Substitutions in a nanobody directed at a bacterial 8-oxo-dGTP diphosphatase

An arginine in a surface loop marked the centre of the site on the target, a bacterial 8-oxo-dGTP diphosphatase. All structures and outcomes described here came from computational prediction, and none was measured in an experiment.

Target sequence: MGRKKEVNVVAALIWRKDTFMICQRPPEKVRGMMWEFVGGKVEPGETKKAALIRECREELGVTVQPLDVYMSLKHIYPDMIVRLTLFNATIVTGMPHKMEHNDIRWITVPQIDNYEFCPADVEILDRLKAEYAGKLQSTDN

Starting nanobody sequence: QLQLVESGGGLVQAGGSMRLSCAASRNKAYPLNGWHRQAPGKQRELVAKINGGIIYYADSVKGRFTISRDNTKNTVYLQMNSLKVEDTAVYYCAADHIYIEGRYWGQGTQVTVSS

In silico complex, binder last:
Amino acid sequence: MGRKKEVNVVAALIWRKDTFMICQRPPEKVRGMMWEFVGGKVEPGETKKAALIRECREELGVTVQPLDVYMSLKHIYPDMIVRLTLFNATIVTGMPHKMEHNDIRWITVPQIDNYEFCPADVEILDRLKAEYAGKLQSTDN
Amino acid sequence: QLQLVESGGGLVQAGGSMRLSCAASRNKAYPLNGWHRQAPGKQRELVAKINGGIIYYADSVKGRFTISRDNTKNTVYLQMNSLKVEDTAVYYCAADHIYIEGRYWGQGTQVTVSS
Repeated sequence: MGRKKEVNVVAALIWRKDTFMICQRPPEKVRGMMWEFVGGKVEPGETKKAALIRECREELGVTVQPLDVYMSLKHIYPDMIVRLTLFNATIVTGMPHKMEHNDIRWITVPQIDNYEFCPADVEILDRLKAEYAGKLQSTDN
Repeated sequence: QLQLVESGGGLVQAGGSMRLSCAASRNKAYPLNGWHRQAPGKQRELVAKINGGIIYYADSVKGRFTISRDNTKNTVYLQMNSLKVEDTAVYYCAADHIYIEGRYWGQGTQVTVSS
């Protein structure tokens, strides 16, 4: 009969050498103090890459270069479907500032388990860990 | 329908202690929990939050209030020590949706601190 509302969300996996950026939600917000990737909803008439550039400017004060898609996920909820697109990205202009977040950190893949992430990010974190483990096996050969 | 049930409120003398409890009415657990309060004529404010291993306290209650969770009972507690008249408010338990911008609230429990 009726289709569920679909929401497109973009997020950035921003690399700096062997570290990537994670952001902590403000305490008073839903899922406050949990860690996430910077991003937000795609606005009407906006491409996914344009939304990502806008969100990083608004939340970090930087201009990013969106690269290839690292991972796409679909989360089905009772009242909506959320389609997350996570882009690999690099900062091309500016220095990151916590304009909307409680904290910002750069971490390595082995450090992931030191942080409490939003549950929606579990699959992304698992892929990062699996790829890291594969790199270690490759270097042993 | 998920319901959050607060208990433990009441009247207490300044300097006293009180413990609030919040449990889900069914066997559903929401591990992202907080306590908020609303004094007469004021906006509801965050008091404490427990999200997995992360614990947060508002500056006005640091050192006096302790939030904790008993996962076996699916219950969140707020231990309030050294109570002040300024702590008088309706205290609300909250549970955050794990995926979307959604928050569930209890009905509230009155805490009244008399001088």

Residues were numbered sequentially along each chain, without an antibody numbering scheme. In the starting model, the nanobody's CDR3 loop gathered around that arginine, target R31, and extended to target Y77 and M80. CDR2 lay against target G32, M33 and M34. Each variant was made from, and compared with, the best design up to that point, called the working design. All substitutions were in the binder.

(1) R103V greatly reduced predicted binding. In CDR3, R103 had hydrogen-bonded to the backbone of target E28 and K29 and rested against V30. The variant could not be placed reliably, but valine lacks both the reach and the hydrogen-bond donors of arginine, which probably accounted for the loss.

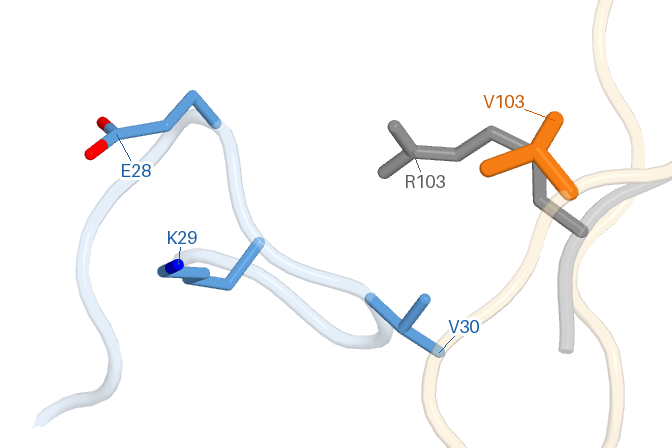
R103V overlaid on the earlier pose near target E28, K29 and V30, with the old side chain gray, the new one orange and target residues blue. These views use one predicted model apiece and draw its polar contacts as dashes; the text goes by what most predictions agree on, which may be fewer bonds.

(2) D96Q with Y99L, both in CDR3, gave a much poorer predicted binder with no dependable pose. D96 had touched target V30 and hydrogen-bonded to the R31 backbone, while Y99 had lain against target Y77, P119 and A120. The loss of the charge and the loss of the ring could not be assessed separately.

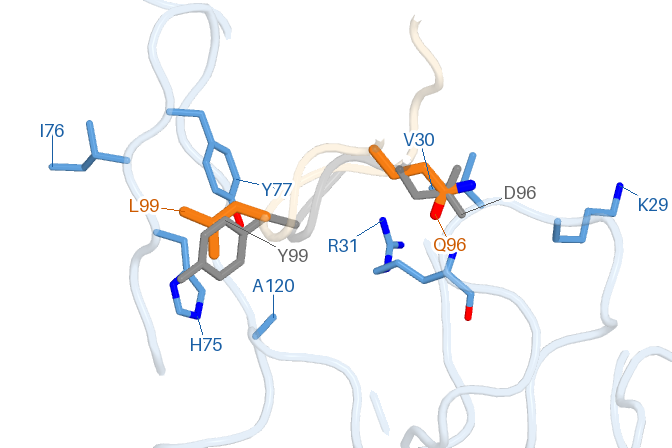
D96Q and Y99L overlaid on the earlier pose, with target V30, R31, Y77 and A120.

(3) Computed binding went down with L32I and Y99W. L32 in CDR1 had contacted target M34, and Y99 had occupied the surface by target Y77. Tryptophan may have been too bulky there, or the branching of isoleucine may have fitted less well, but the modelled complex was too uncertain to tell.

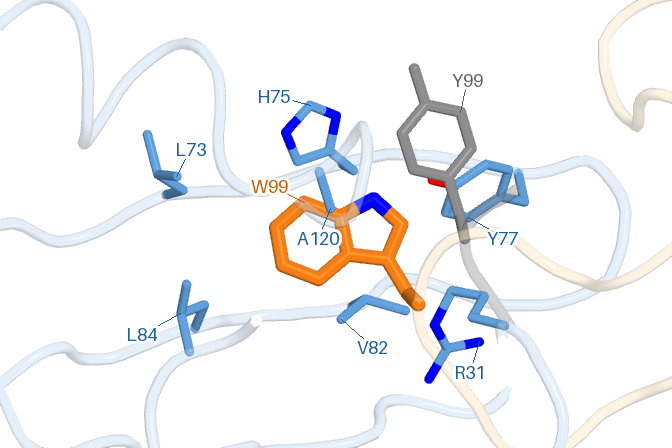
Y99W among target R31, H75, Y77, V82 and A120.

(4) N51D combined with E101V was predicted to be very harmful. N51 in CDR2 had hydrogen-bonded to the backbone of target G32 and touched M34, and E101 in CDR3 had formed salt bridges with target R25 and R31. No reliable pose emerged. Aspartate lacks the amide donor of asparagine and valine cannot pair with arginine, so either change could have been responsible.

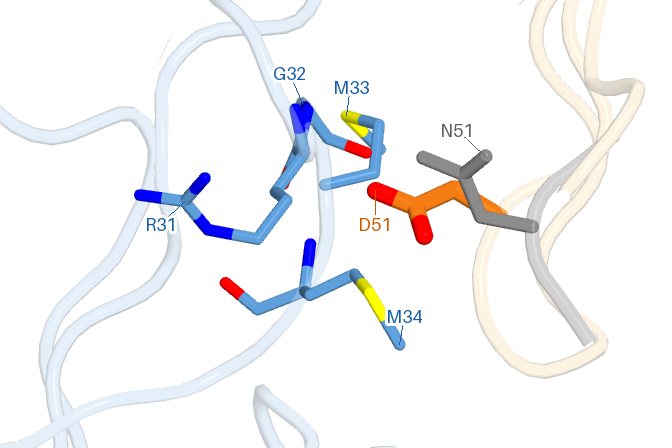
N51D overlaid on the earlier pose beside target R31, G32, M33 and M34.

(5) The variant carrying Y56E and I100F was predicted to bind far worse. Y56 in CDR2 had covered target P27 and M33. I100 in CDR3 had contacted target Y77 and M80, with its backbone bonded to R31. A charge on a nonpolar patch and crowding by the larger ring were both plausible causes, although the variant's position remained unresolved.

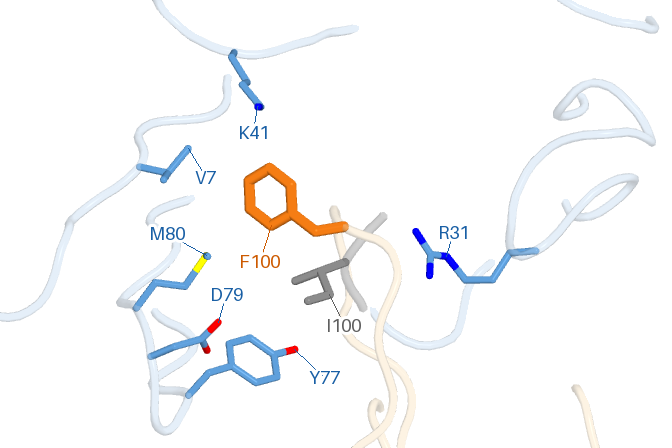
I100F with target R31, K41, Y77 and M80.

(6) I100D left predicted binding essentially unchanged. Aspartate kept the backbone hydrogen bond to target R31 and the contact with M80, and exchanged packing against Y77 for a salt bridge with K41. Binder N51 and I54 also gained contacts with target R31 and M34, respectively. Gains and losses apparently balanced, and the substitution was not carried forward.

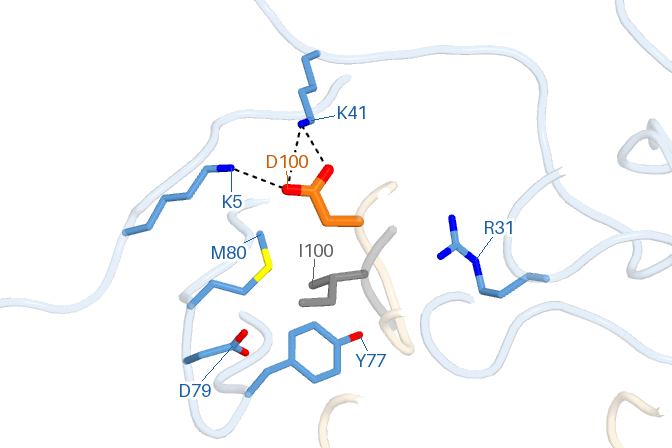
I100D with target R31, K41, Y77, D79 and M80.

(7) With I98F, computed binding fell sharply. I98 in CDR3 had only grazed target R31, P119 and A120, and the variant had no trustworthy pose, so the contacts did not explain the size of the effect. The loop may have had no room for an aromatic ring at this point.

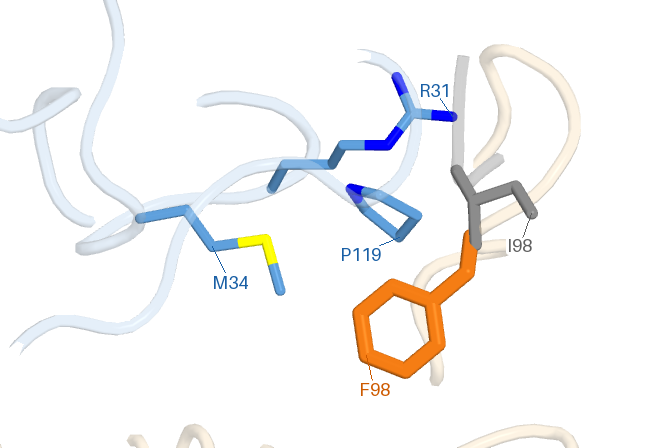
I98F near target R31, M34 and P119.

(8) Y99S improved predicted binding and was taken into the working design. Tyrosine had packed against target Y77, P119 and A120. Serine gave up P119 and A120 but stayed against Y77 and hydrogen-bonded to it, while its backbone formed a hydrogen bond to target R31. The smaller side chain probably let CDR3 settle more closely around the arginine.

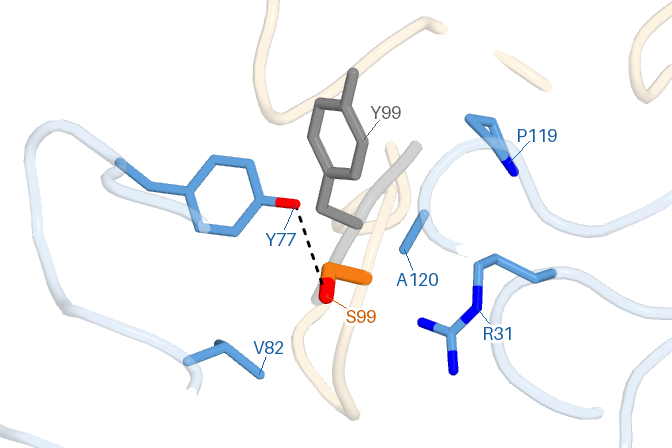
Y99S with target R31, Y77, P119 and A120.

(9) R103H produced a far poorer predicted binder, which could not be docked with confidence. Histidine can donate hydrogen bonds, but it is shorter than arginine and mostly uncharged. Together with the valine result, this suggested that reaching the backbone of target E28 and K29 while covering V30 called for a long, polar side chain.

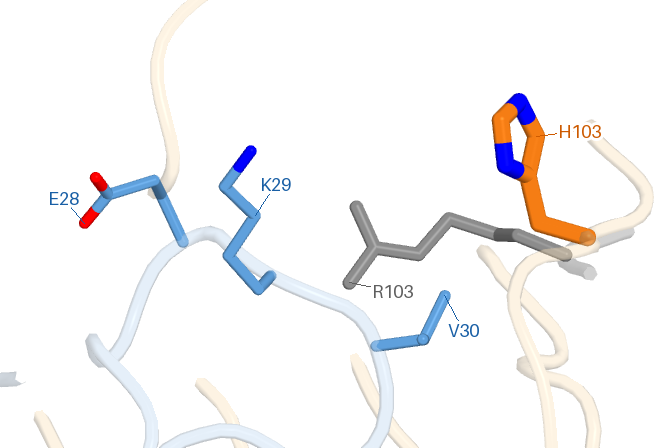
R103H beside target E28, K29 and V30.

(10) Pairing I100T with R103L strongly reduced predicted binding and left the pose uncertain. In the working design, I100 had contacted target M80 and V82 and bonded to R31 through its backbone. Leucine could not reproduce the hydrogen bonds from R103 to the target loop. The earlier single substitutions made R103L the likelier cause, without excluding a cost from I100T.

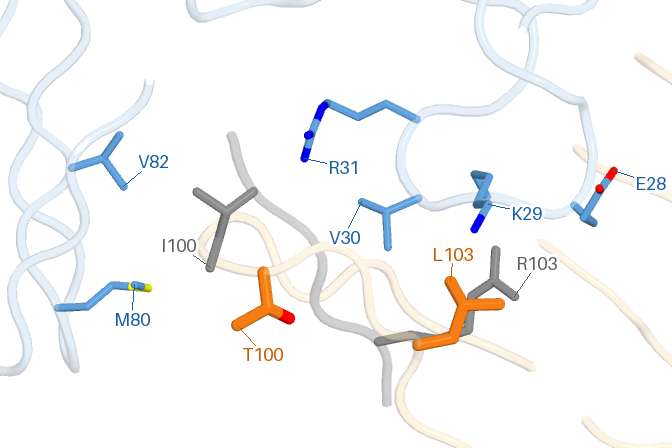
I100T and R103L with target E28, K29, V30, R31, M80 and V82.

(11) N51R was predicted to be severely harmful. N51 had fitted against target R31 and M34 while hydrogen-bonding to the G32 backbone. No credible arrangement was obtained for the variant. A long, positive side chain may have overfilled this space or been repelled by target R31.

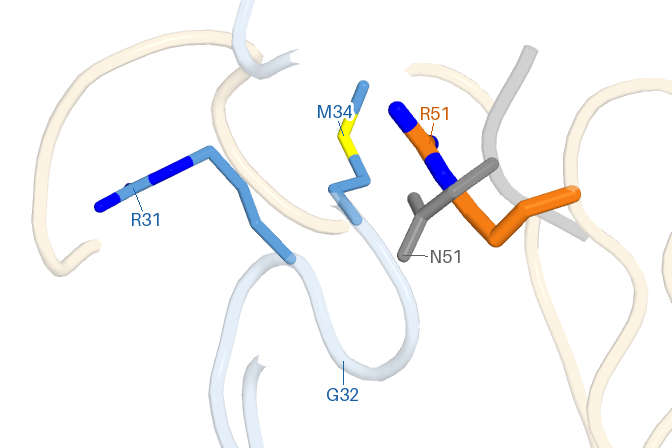
N51R next to target R31, G32 and M34.

(12) Computed binding dropped steeply with D96N and S99T. D96 had bonded to the backbone of target R31, and S99 to target R31 and Y77, but the new contacts could not be established. Asparagine removed a charge, as glutamine had in variant 2, and threonine added a methyl group at a possibly tight position. Neither substitution was tested alone.

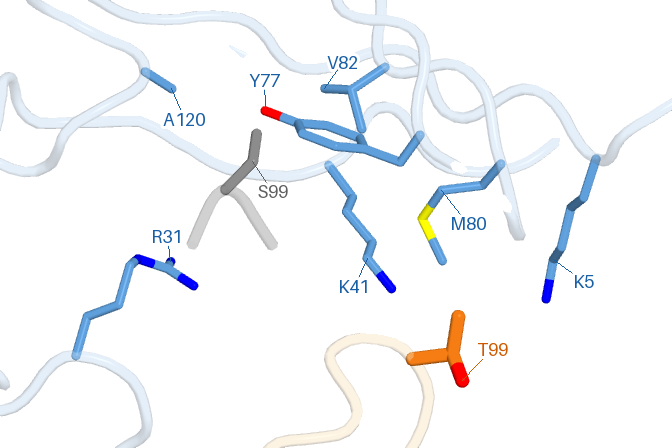
S99T overlaid on the earlier pose, with target R31, Y77, M80 and V82.

(13) I54T was predicted to be harmless, though it brought no gain and was not kept. I54 in CDR2 had packed against target M33, M34 and E116, whereas threonine only brushed M33 and E116. Binder I98 also lost its contact with target P119. The packing at position 54 therefore seemed to contribute little.

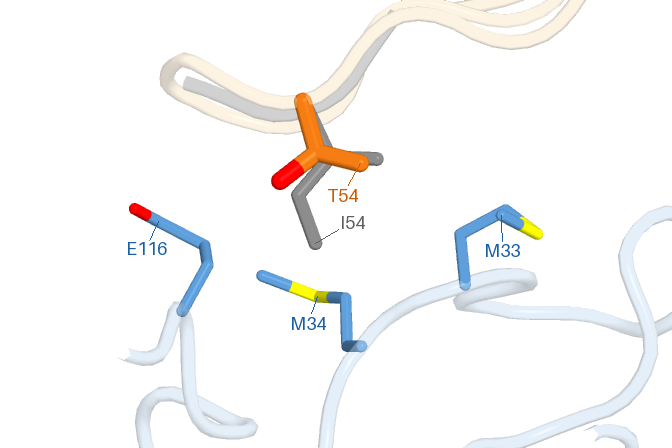
I54T with target M33, M34 and E116.

(14) D96E together with G102S gave a better predicted binder, which became the working design. Glutamate preserved the contact with target V30 and the hydrogen bond to the R31 backbone. Serine at CDR3 position 102, like glycine, scarcely reached V30. Binder L46 lost a contact with target E28, and R103 lost its bond to the target K29 backbone. These contacts did not explain the improvement.

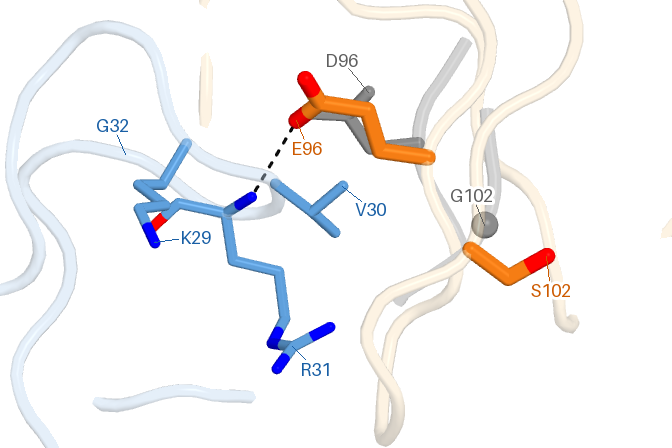
D96E and G102S beside target K29, V30, R31 and G32.

(15) After the reversion E96D, predicted binding was about the same, and the working design retained E96. Aspartate met target V30 and R31 as glutamate had, while binder L46, I54 and R103 regained contacts with target E28, M34 and K29, respectively. Since either acid served, the preceding gain probably came from G102S, perhaps through reduced loop flexibility.

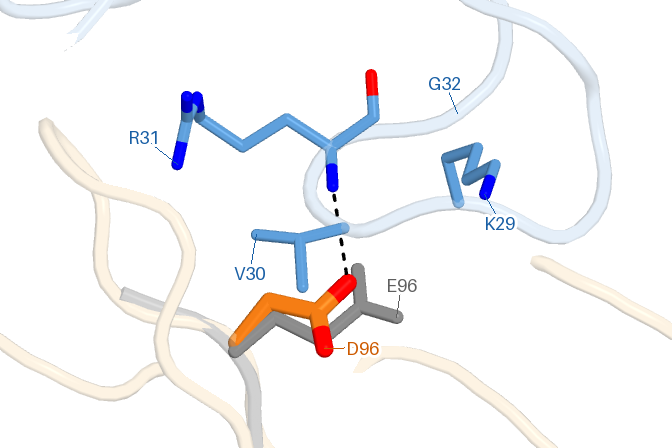
E96D beside target K29, V30, R31 and G32.

(16) Computed binding went up with G53R, and the substitution was carried forward. The CDR2 glycine had made only marginal contact with target E116. Arginine formed a salt bridge with E116, bonded to it through its own backbone, and donated hydrogen bonds to the backbone of target D113 and Y115. Its length and charge appeared to suit this acidic edge of the site.

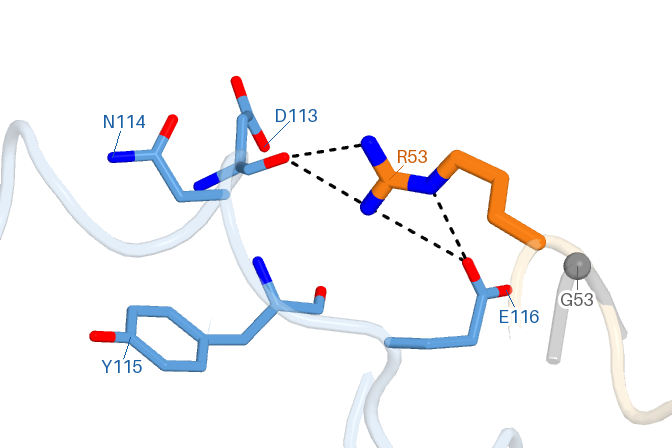
G53R with target D113, N114, Y115 and E116.

(17) The Y56L variant was predicted to bind worse. Leucine still contacted target P27 and M33, but binder L46 lost target P27, K49 lost its packing against G32, and R53 lost its bond to Y115. New contacts from binder A29, N51 and I100 to target Y77, R31 and V82, respectively, evidently did not compensate. The tyrosine ring may have helped to position the neighbouring residues.

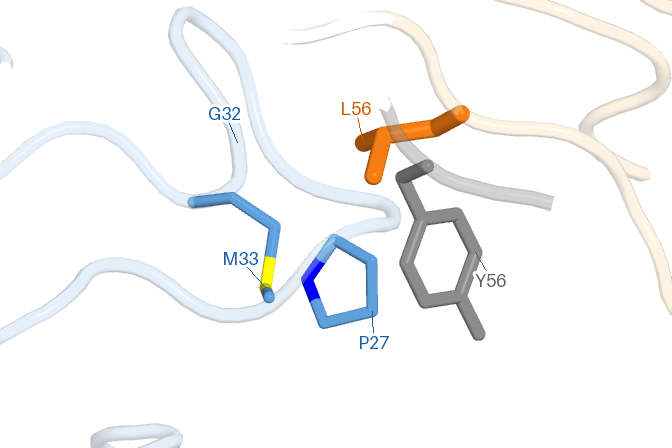
Y56L with target P27, G32 and M33.

(18) Y56N reduced predicted binding. Asparagine touched target M33 but no longer P27. Binder K49 lost its packing against target G32, and R53 lost its backbone-mediated bonds with Y115 and E116. Binder N51, I100 and E101 gained contacts with target R31, V82 and V30, respectively. As with leucine, a smaller side chain seemed unable to replace the broad aromatic surface, and Y56 was retained.

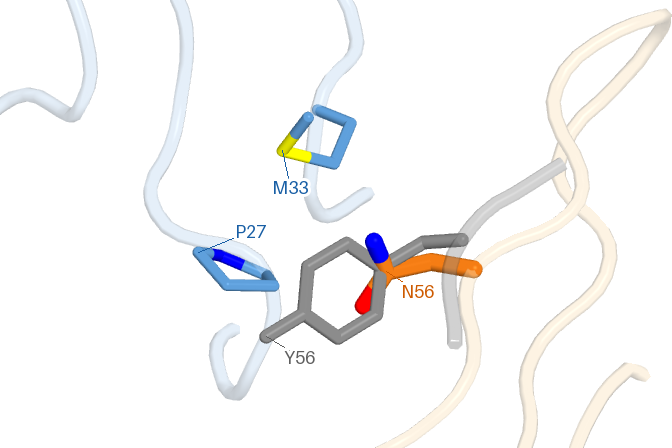
Y56N with target P27 and M33.

The best design overall was variant 16, which carried G53R, D96E, Y99S and G102S. It was predicted to bind far better than the starting nanobody, and its interface was modelled with moderate confidence.

Final nanobody sequence: QLQLVESGGGLVQAGGSMRLSCAASRNKAYPLNGWHRQAPGKQRELVAKINGRIIYYADSVKGRFTISRDNTKNTVYLQMNSLKVEDTAVYYCAAEHISIESRYWGQGTQVTVSS

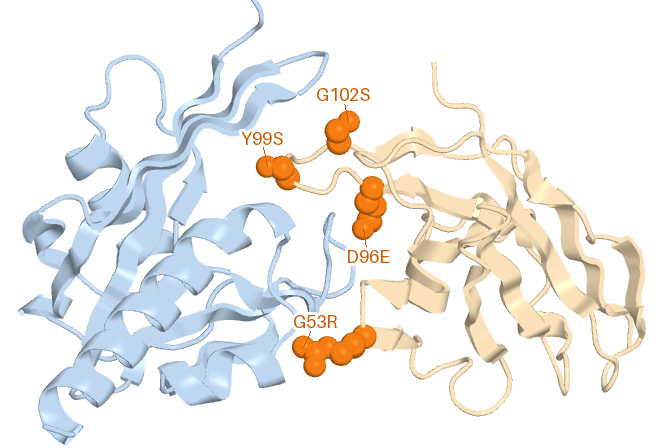
The whole final complex, with the target pale blue, the binder pale orange and the side chains that differ from the start as orange spheres.

Overall, the predictions favored a binder whose CDR3 surrounded target R31, with backbone hydrogen bonds from positions 97, 99 and 100 and salt bridges from E101 to target R25 and R31. Within that loop, they favored a small serine at 99 beside target Y77, either acid at 96, probably serine at 102, and arginine at 103 to reach the target E28 backbone. In CDR2, the preferred residues were a compact asparagine at 51 against target G32, arginine at 53 facing D113 to E116, and tyrosine at 56 over P27 and M33. Threonine at 54 and aspartate at 100 were tolerated.

The predictions argued against shortening binder R103, removing the ring at 56, or adding bulk at 51 or 98. Removing the negative charge at 96 or 101 also appeared unfavorable, although that evidence came only from paired substitutions.